Our target is the BIG2 domain-containing protein from Pyramidobacter.

Here is its sequence, which may be one domain of the protein: MVNLEITREGYEGIPAMAETLTEDDLRQVARGHDVQLIPHLVAAVKKAQEGIVVTGVTVTDENGNTVSGTLTLKVGDEVTLTGKHEPAESTAATGWTNSGPTYAAMMVNPDDTRVITVKALAAGSTNLACTSGAGSATIAVTVQ

And here is the starting nanobody, with both chains numbered sequentially: EVQLVESGGGLVQAGGSLRLSCVASGITISVNSIAWYRQPPGNERDWVATIFDTSTYYADSVKGRFTVSRDNAKNTLYLQMNSLEPEDTATYYCWDQNGQIWGQGTLVTVSS

Backbone model:
């Protein structure tokens, strides 16, 4: 049973802390204290995250294993790839392109643009490129 | 040069039907993954439907009412829209996922 009577004692220092707080710091404060402050604290963390610059992209398969360089598939194979920007806290958009869809096609997950499904269609090669901000990764797909 | 040109939009009464076309040039739709998106007035683009290889995928909001298909000989993607509702009012786009190419869009207005 949650007691909704909350005292405001102890929060007078929050304005002075706002310049240095991380999202985790703000969530820790919100968990222990005034639930009416949570939306304001989350909005402040989201605004701070908008300035995070992406420095790189890592690609993983559906098991979480890193995929780099070359991926070899047989005709008919279907795999799922995820592009992860660095740092993970960035909100930068992530996109994929495919240079040779004749050989392997990709479908972007409409709910998560970092995630693609790749279908090997014909023997040959293509490059899949994942970009997020200034970060990028390219996977050379060879279909046999 | 890759181009996608949508057509078939217009004004329709609620409960009505429309078929949209997306004619592609510079790409071959039989091997490309092409999706339909829509942008309601004043809102962001929302995914509608995708044809990928031999499979079709639909957003929950249109499932059972919309059908995506293609005619490889005409290099054309279709969206059959049935049982239209006012919330289906939007500009409809086709999108080449591989090359990140958007069409110019076709406006669908559903009046009550």
């Amino acid at each position: 049973m949650v007691n909704l009577e909350i005292t405001r004692e102890g929060y007078e220092g929050i304005p002075a802390m706002a310049e240095t707080l991380t999202e985790d710091d703000l969530r820790q404060v919100a968990r222990g204290h005034d639930v009416q402050l949570i939306p304001h604290l989350v909005a402040a963390v989201k605004k701070a995250q908008e300035g995070i610059v992406v420095t790189g992209v890592t690609v993983t398969d559906e098991n979480g294993n890193t995929v780099s360089g070359t991926l070899t598939l047989k005709v008919g194979d279907e795999v799922t790839l995820t592009g992860k920007h660095e740092p993970a806290e960035s909100t930068a958009a992530t996109g994929w392109t495919n240079s040779g869809p004749t050989y392997a096609a990709m479908m972007v997950n409409p709910d998560d643009t970092r995630v693609i499904t790749v279908k090997a269609l014909a023997a040959g090669s293509t490059n899949l490129a994942c970009t997020s901000g200034a970060g990028s990764a390219t996977i050379a797909v060879t279909v046999q | 040069e890759v181009q996608l040109v949508e057509s078939g939009g217009g004004l329709v009464q609620a409960g009505g039907s429309l078929r949209l076309s997306c004619v592609a040039s510079g790409i071959t739709i039989s091997v490309n993954s092409i999706a339909w998106y829509r942008q309601p007035p004043g809102n962001e683009r929302d995914w509608v439907a995708t044809i990928f290889d031999t499979s079709t995928y639909y957003a929950d909001s249109v499932k059972g009412r919309f059908t995506v298909s293609r005619d490889n000989a005409k290099n054309t993607l279709y969206l059959q829209m049935n049982s239209l509702e006012p919330e289906d009012t939007a500009t409809y786009y086709c999108w080449d996922q591989n090359g990140q190419i958007w069409g110019q869009g076709t406006l669908v207005t559903v009046s009550s």

All the structures we discuss are computed, and every effect on binding is predicted from those models rather than measured.

## Trial 1: F52D

We begin in the binder's CDR2, where F52 lies against the target's A105, M106, M107, T117 and K119. The mutation F52D replaces its ring with a short, negatively charged side chain.

The variant's affinity is estimated to be far lower than that of the running best, which is still the starting design. The model cannot place it reliably on the target. Aspartate probably leaves uncovered the surface that the ring occupied, and puts a charge where it is costly to shed water.

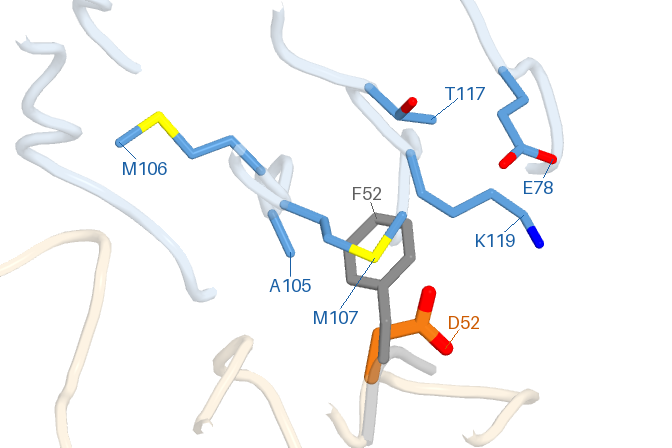
F52D laid onto the earlier design's pose, with the old side chain in gray, the new one in orange, and target residues including A105, M107 and K119 in blue. The close-ups each come from a single predicted structure, whose polar contacts are dashed; only those that persist from model to model count as bonds in the text.

## Trial 2: Q97R

Now to CDR3. The binder's Q97 rests on the target's M107 and V108 and hydrogen-bonds to the backbone of V108. Q97R makes it longer and positively charged.

The predicted outcome is a severely destabilized complex, so we keep glutamine. No dependable binding arrangement emerges. Arginine can donate hydrogen bonds too, but it may be too long to reach the same backbone group while fitting beside these nonpolar residues.

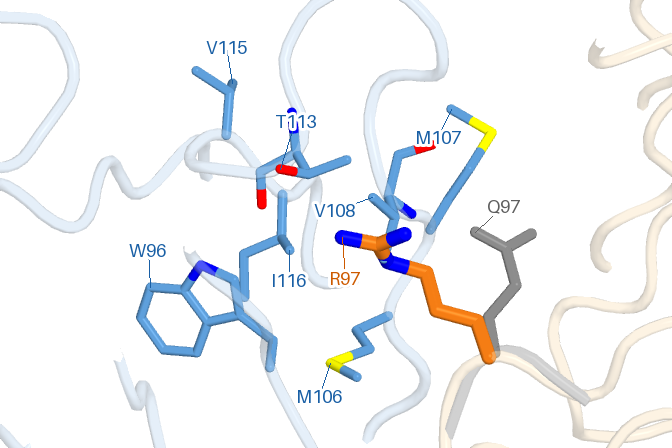
Q97R laid onto the earlier design's pose, near the target's W96, M107 and V108.

## Trial 3: T50F

Back in CDR2, the binder's T50 touches the target's M107. T50F exchanges this small side chain for an aromatic ring.

As a result, predicted affinity decreases, and threonine stays. Yet F50 keeps the M107 contact and reaches the target's P110, while the binder's Q100 picks up the target's T97. So added contacts do not explain the result. Perhaps the ring is too bulky to sit comfortably here.

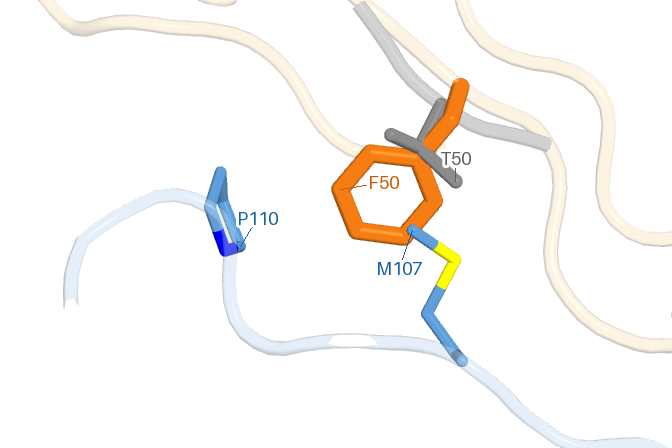
T50F with the target's M107 and P110.

## Trial 4: F52T

We return to the binder's F52, spread over the target's A105 to M107, T117 and K119. F52T offers a small, branched, uncharged residue.

This variant is predicted to be a much weaker binder than the running best, and we set it aside. Its position on the target is uncertain. Since threonine is neutral, charge alone is unlikely to explain trial 1; the shared problem seems to be loss of the ring.

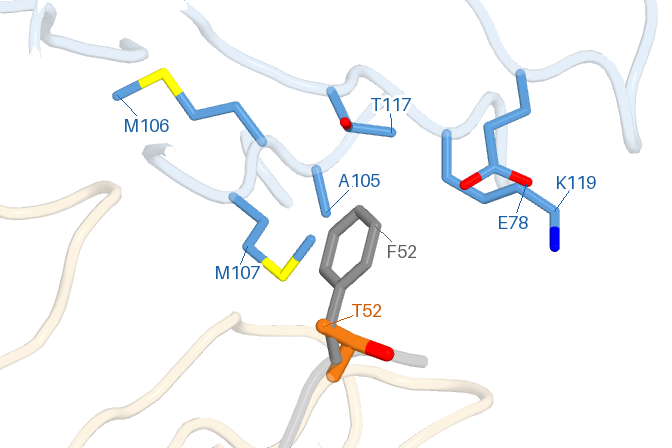
F52T laid onto the earlier design's pose, beside the target's A105, M106, M107, T117 and K119.

## Trial 5: F52S

F52S puts serine in place of that same binder phenylalanine, with its contacts around the target's M107 and K119.

We would expect this variant to bind far more weakly than the running best. Again the model finds no convincing way to dock it. A small polar residue apparently cannot stand in for a broad nonpolar surface, so F52 remains.

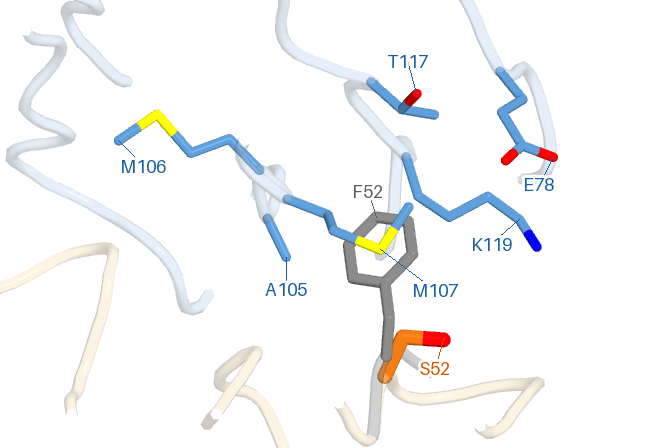
F52S laid onto the earlier design's pose, with the target's A105, M107, T117 and K119.

## Trial 6: Y57N

The binder's Y57, also in CDR2, leans on the target's M107. Y57N swaps it for a short amide.

Predicted binding after Y57N is far worse than that of the running best, and the mutation is dropped. There is no trustworthy complex to inspect. Methionine favors nonpolar neighbors, and asparagine probably gives it too little to lie against.

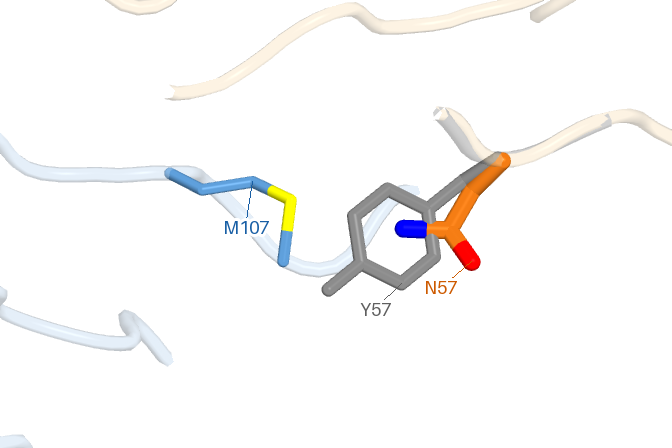
Y57N laid onto the earlier design's pose, next to the target's M107.

## Trial 7: T50I/F52T

Here two binder residues change together in T50I/F52T. Both touch the target's M107, and F52 also covers A105, M106, T117 and K119.

The double variant's affinity is estimated to be far below that of the running best, with no settled placement on the target. F52T alone already has this effect, so we learn only that isoleucine at 50 does not rescue it. We keep neither mutation.

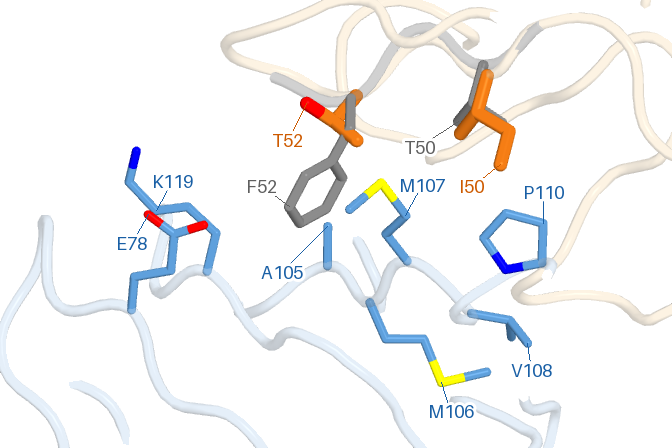
T50I/F52T laid onto the earlier design's pose, near the target's A105, M107, P110 and K119.

## Trial 8: G99H

The binder's G99, in CDR3, makes no consistent contact with the target. G99H adds a side chain where there was none.

The predicted outcome is a more stable complex, and G99H becomes the running best. H99 only grazes the target's P101, which hardly accounts for the gain. One possibility is that replacing flexible glycine helps hold the loop in its binding shape.

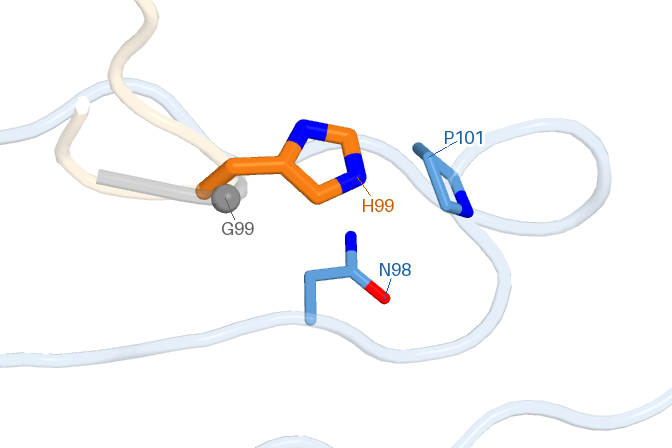
G99H with the target's N98 and P101.

## Trial 9: N32D

In CDR1 of our new running best, N32 just brushes the target's P101. N32D keeps the shape and adds a negative charge.

With this mutation, predicted affinity holds about level, so we stay with G99H alone. D32 has no lasting contact with the target, and the binder's Q100 loses its hydrogen bond to the backbone of the target's W96. Neither interaction seems to contribute much here.

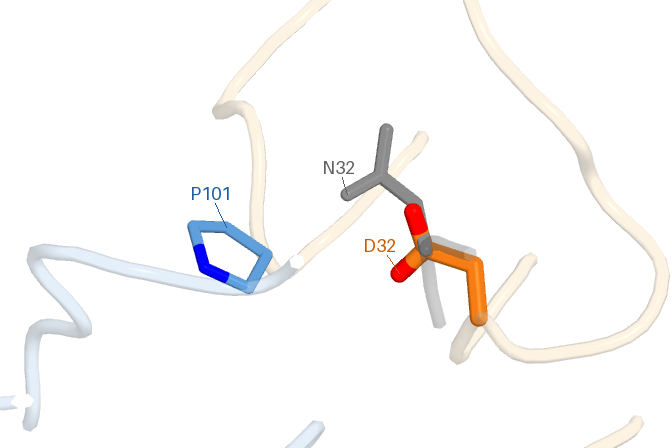
N32D beside the target's P101.

## Trial 10: T50D

T50D places a carboxylate at the binder's position 50, where threonine meets the target's M107.

The variant is predicted to be a far weaker binder than the running best, and we discard it. The model gives no credible bound structure. The size has changed little, so the likelier trouble is a charge pressed against methionine.

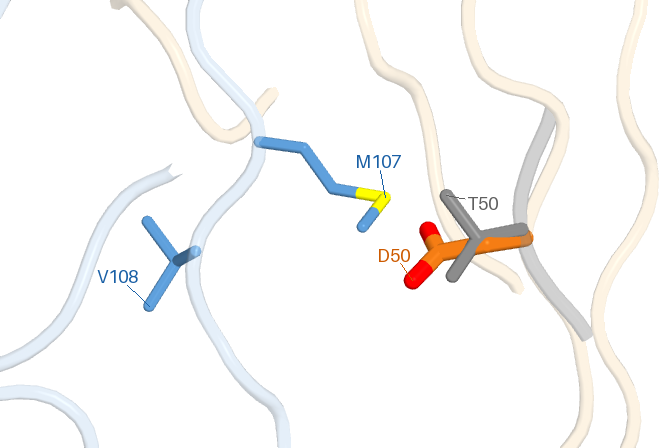
T50D with the target's M107 and V108.

## Trial 11: N98D

Take care with the numbers here, because the binder's N98, in CDR3, faces the target's own N98. They share a backbone-to-backbone hydrogen bond as well as further hydrogen bonding and packing. The binder residue also touches the target's P101 and M106 and bonds to the M106 backbone. The mutation is N98D.

We would expect this variant to bind more tightly than the running best, and we carry G99H/N98D forward. D98 retains the interactions with the target's N98 and P101 but gives up those with M106, and the binder's Q97 no longer rests on M107. These losses do not explain a gain, although aspartate may be a better acceptor for the target's asparagine.

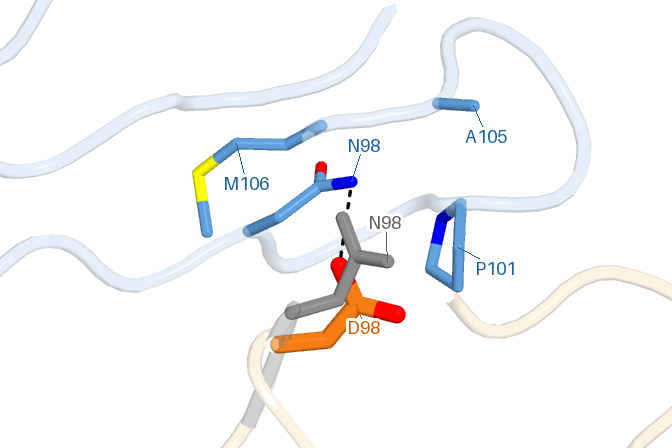
The binder's N98D with the target's N98, P101, A105 and M106.

## Trial 12: N32D

We meet N32D again, now on top of G99H/N98D. The binder's N32 still makes only glancing contact with the target's P101.

This time predicted binding is worse than that of the running best, so asparagine stays. D32 still skims P101, and the binder's Q100 gains a contact with the target's W96, neither of which explains the drop. The new charge might be unfavorable alongside D98. Notice that a mutation's effect can depend on its background.

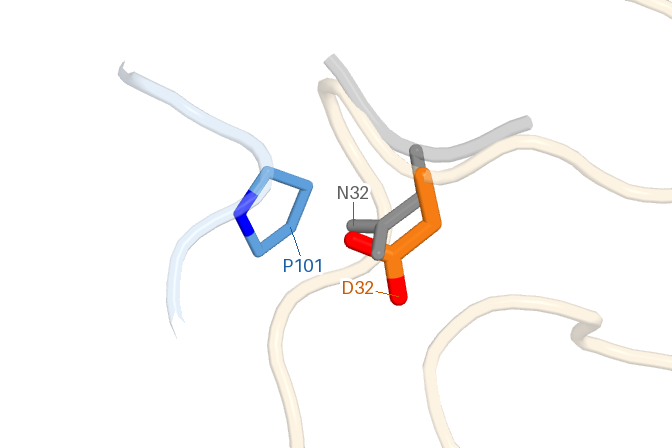
N32D and the target's P101.

## Trial 13: F52Y

F52Y adds a hydroxyl to the binder ring that sits on the target's A105, M106, M107, T117 and K119.

The variant's affinity is estimated to be lower than that of the running best, and we keep phenylalanine. Y52 preserves the packing except on K119, and forms hydrogen bonds to the target's E78 and the backbone of T117 and K119. Those bonds may not repay the cost of taking the hydroxyl out of water. Still, the penalty is milder than with the small residues, consistent with the ring mattering.

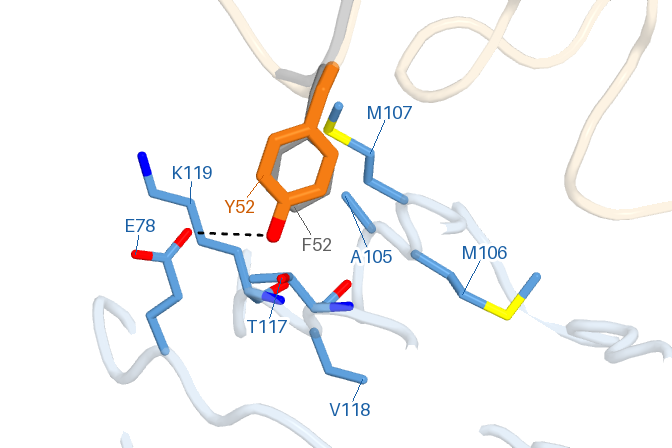
F52Y with the target's E78, A105, M106, M107, T117 and K119.

## Trial 14: T50E

The binder's T50, against the target's M107, now becomes the longer, acidic glutamate in T50E.

The predicted outcome is a greatly destabilized complex, with no reliable docking, and the running best stands. Together with T50D and T50F, this suggests that the site tolerates bulk poorly and negative charge even less.

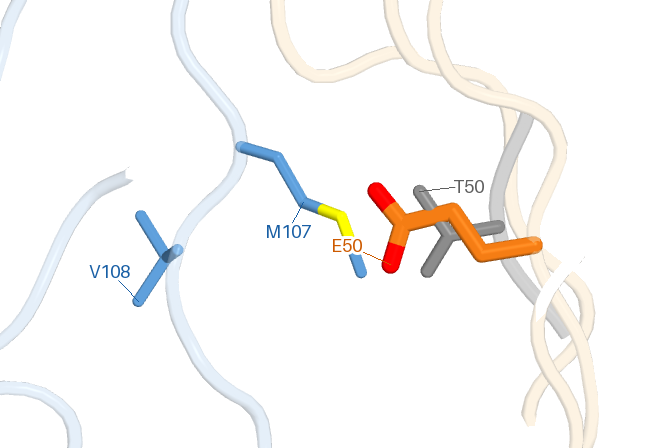
T50E near the target's M107 and V108.

## Trial 15: Y57L/Q100N

Y57L/Q100N changes two binder loops at once. Y57 lies on the target's M107, while Q100, in CDR3, touches the target's T97 and hydrogen-bonds to the backbone of W96.

As a result of the pair, predicted affinity increases, and both join the running best. L57 maintains the M107 contact, whereas the shorter N100 loses the hydrogen bond and only lightly meets W96 and T97. We cannot credit either mutation separately. But set beside Y57N, this suggests that position 57 needs a nonpolar surface, which need not be aromatic.

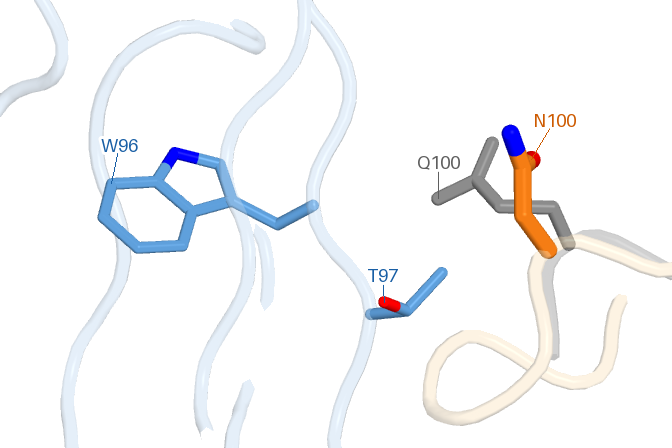
Q100N with the target's W96 and T97.

## Trial 16: F52H

F52H puts a smaller, more polar ring in place of the binder's F52, which still spans the target's A105 to M107, T117 and K119.

This variant is predicted to be a much weaker binder than the running best, so F52 is retained. H52 reaches only A105 and M107, and the binder's neighboring D53 stops packing against K119. Being aromatic is apparently not enough; the ring's size and nonpolar character both seem to count.

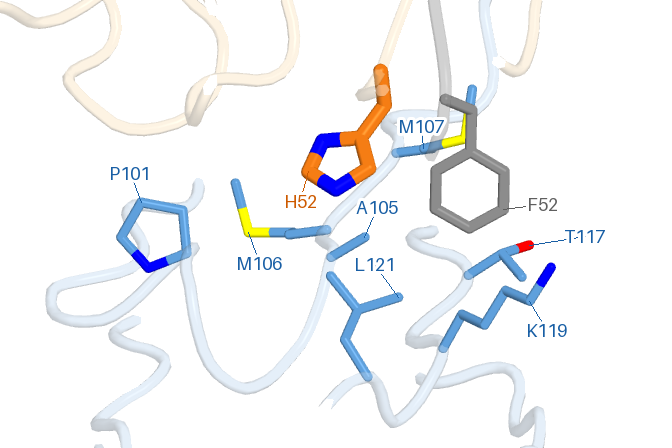
F52H among the target's A105, M106, M107, T117 and K119.

## What this target wants

The best design overall comes from trial 15 and carries Y57L/N98D/G99H/Q100N. It is predicted to bind far better than the starting nanobody, with a confidently modelled interface.

Here is its sequence: EVQLVESGGGLVQAGGSLRLSCVASGITISVNSIAWYRQPPGNERDWVATIFDTSTLYADSVKGRFTVSRDNAKNTLYLQMNSLEPEDTATYYCWDQDHNIWGQGTLVTVSS

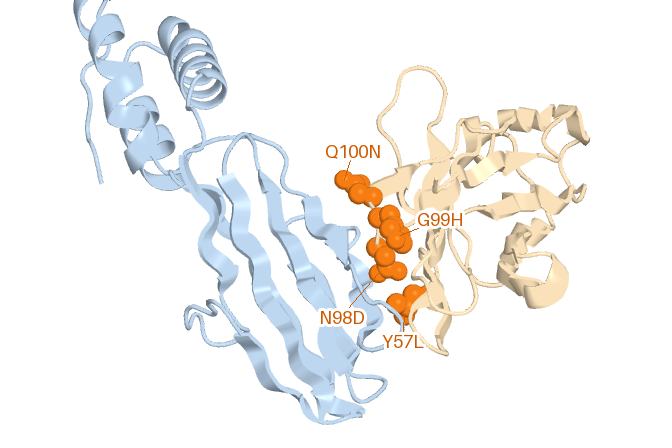
The whole final complex, with the target in pale blue, the binder in pale orange, and the side chains that differ from the start as orange spheres.

So what do the predictions favor? First, a largely nonpolar cover over the target's M107, supplied by CDR2. The binder's F52 is central, extending across A105, M106, T117 and K119, and every replacement tried fares worse. Beside it, the models prefer small, uncharged threonine at 50 and a hydrophobic side chain such as leucine at 57.

Second, they favor CDR3 hydrogen bonds along the target's strands: glutamine at 97 to the backbone of V108, and aspartate at 98 to the target's N98. Histidine is preferred over glycine at 99, though it hardly touches the target, and the bond from position 100 to W96 appears dispensable.

Other binder contacts complete the modelled interface but go untested: D53 forms a salt bridge with the target's K119, S33 bonds to the M106 backbone, and V31, W47 and W95 rest on P101, P110 and V108 respectively.

Finally, the predictions argue against small or polar replacements at 52, acids or a bulky ring at 50, asparagine at 57, arginine at 97, and aspartate at 32 once D98 is present. They also caution against choosing by added contacts alone, since T50F and F52Y both make new ones and both are predicted to bind more weakly.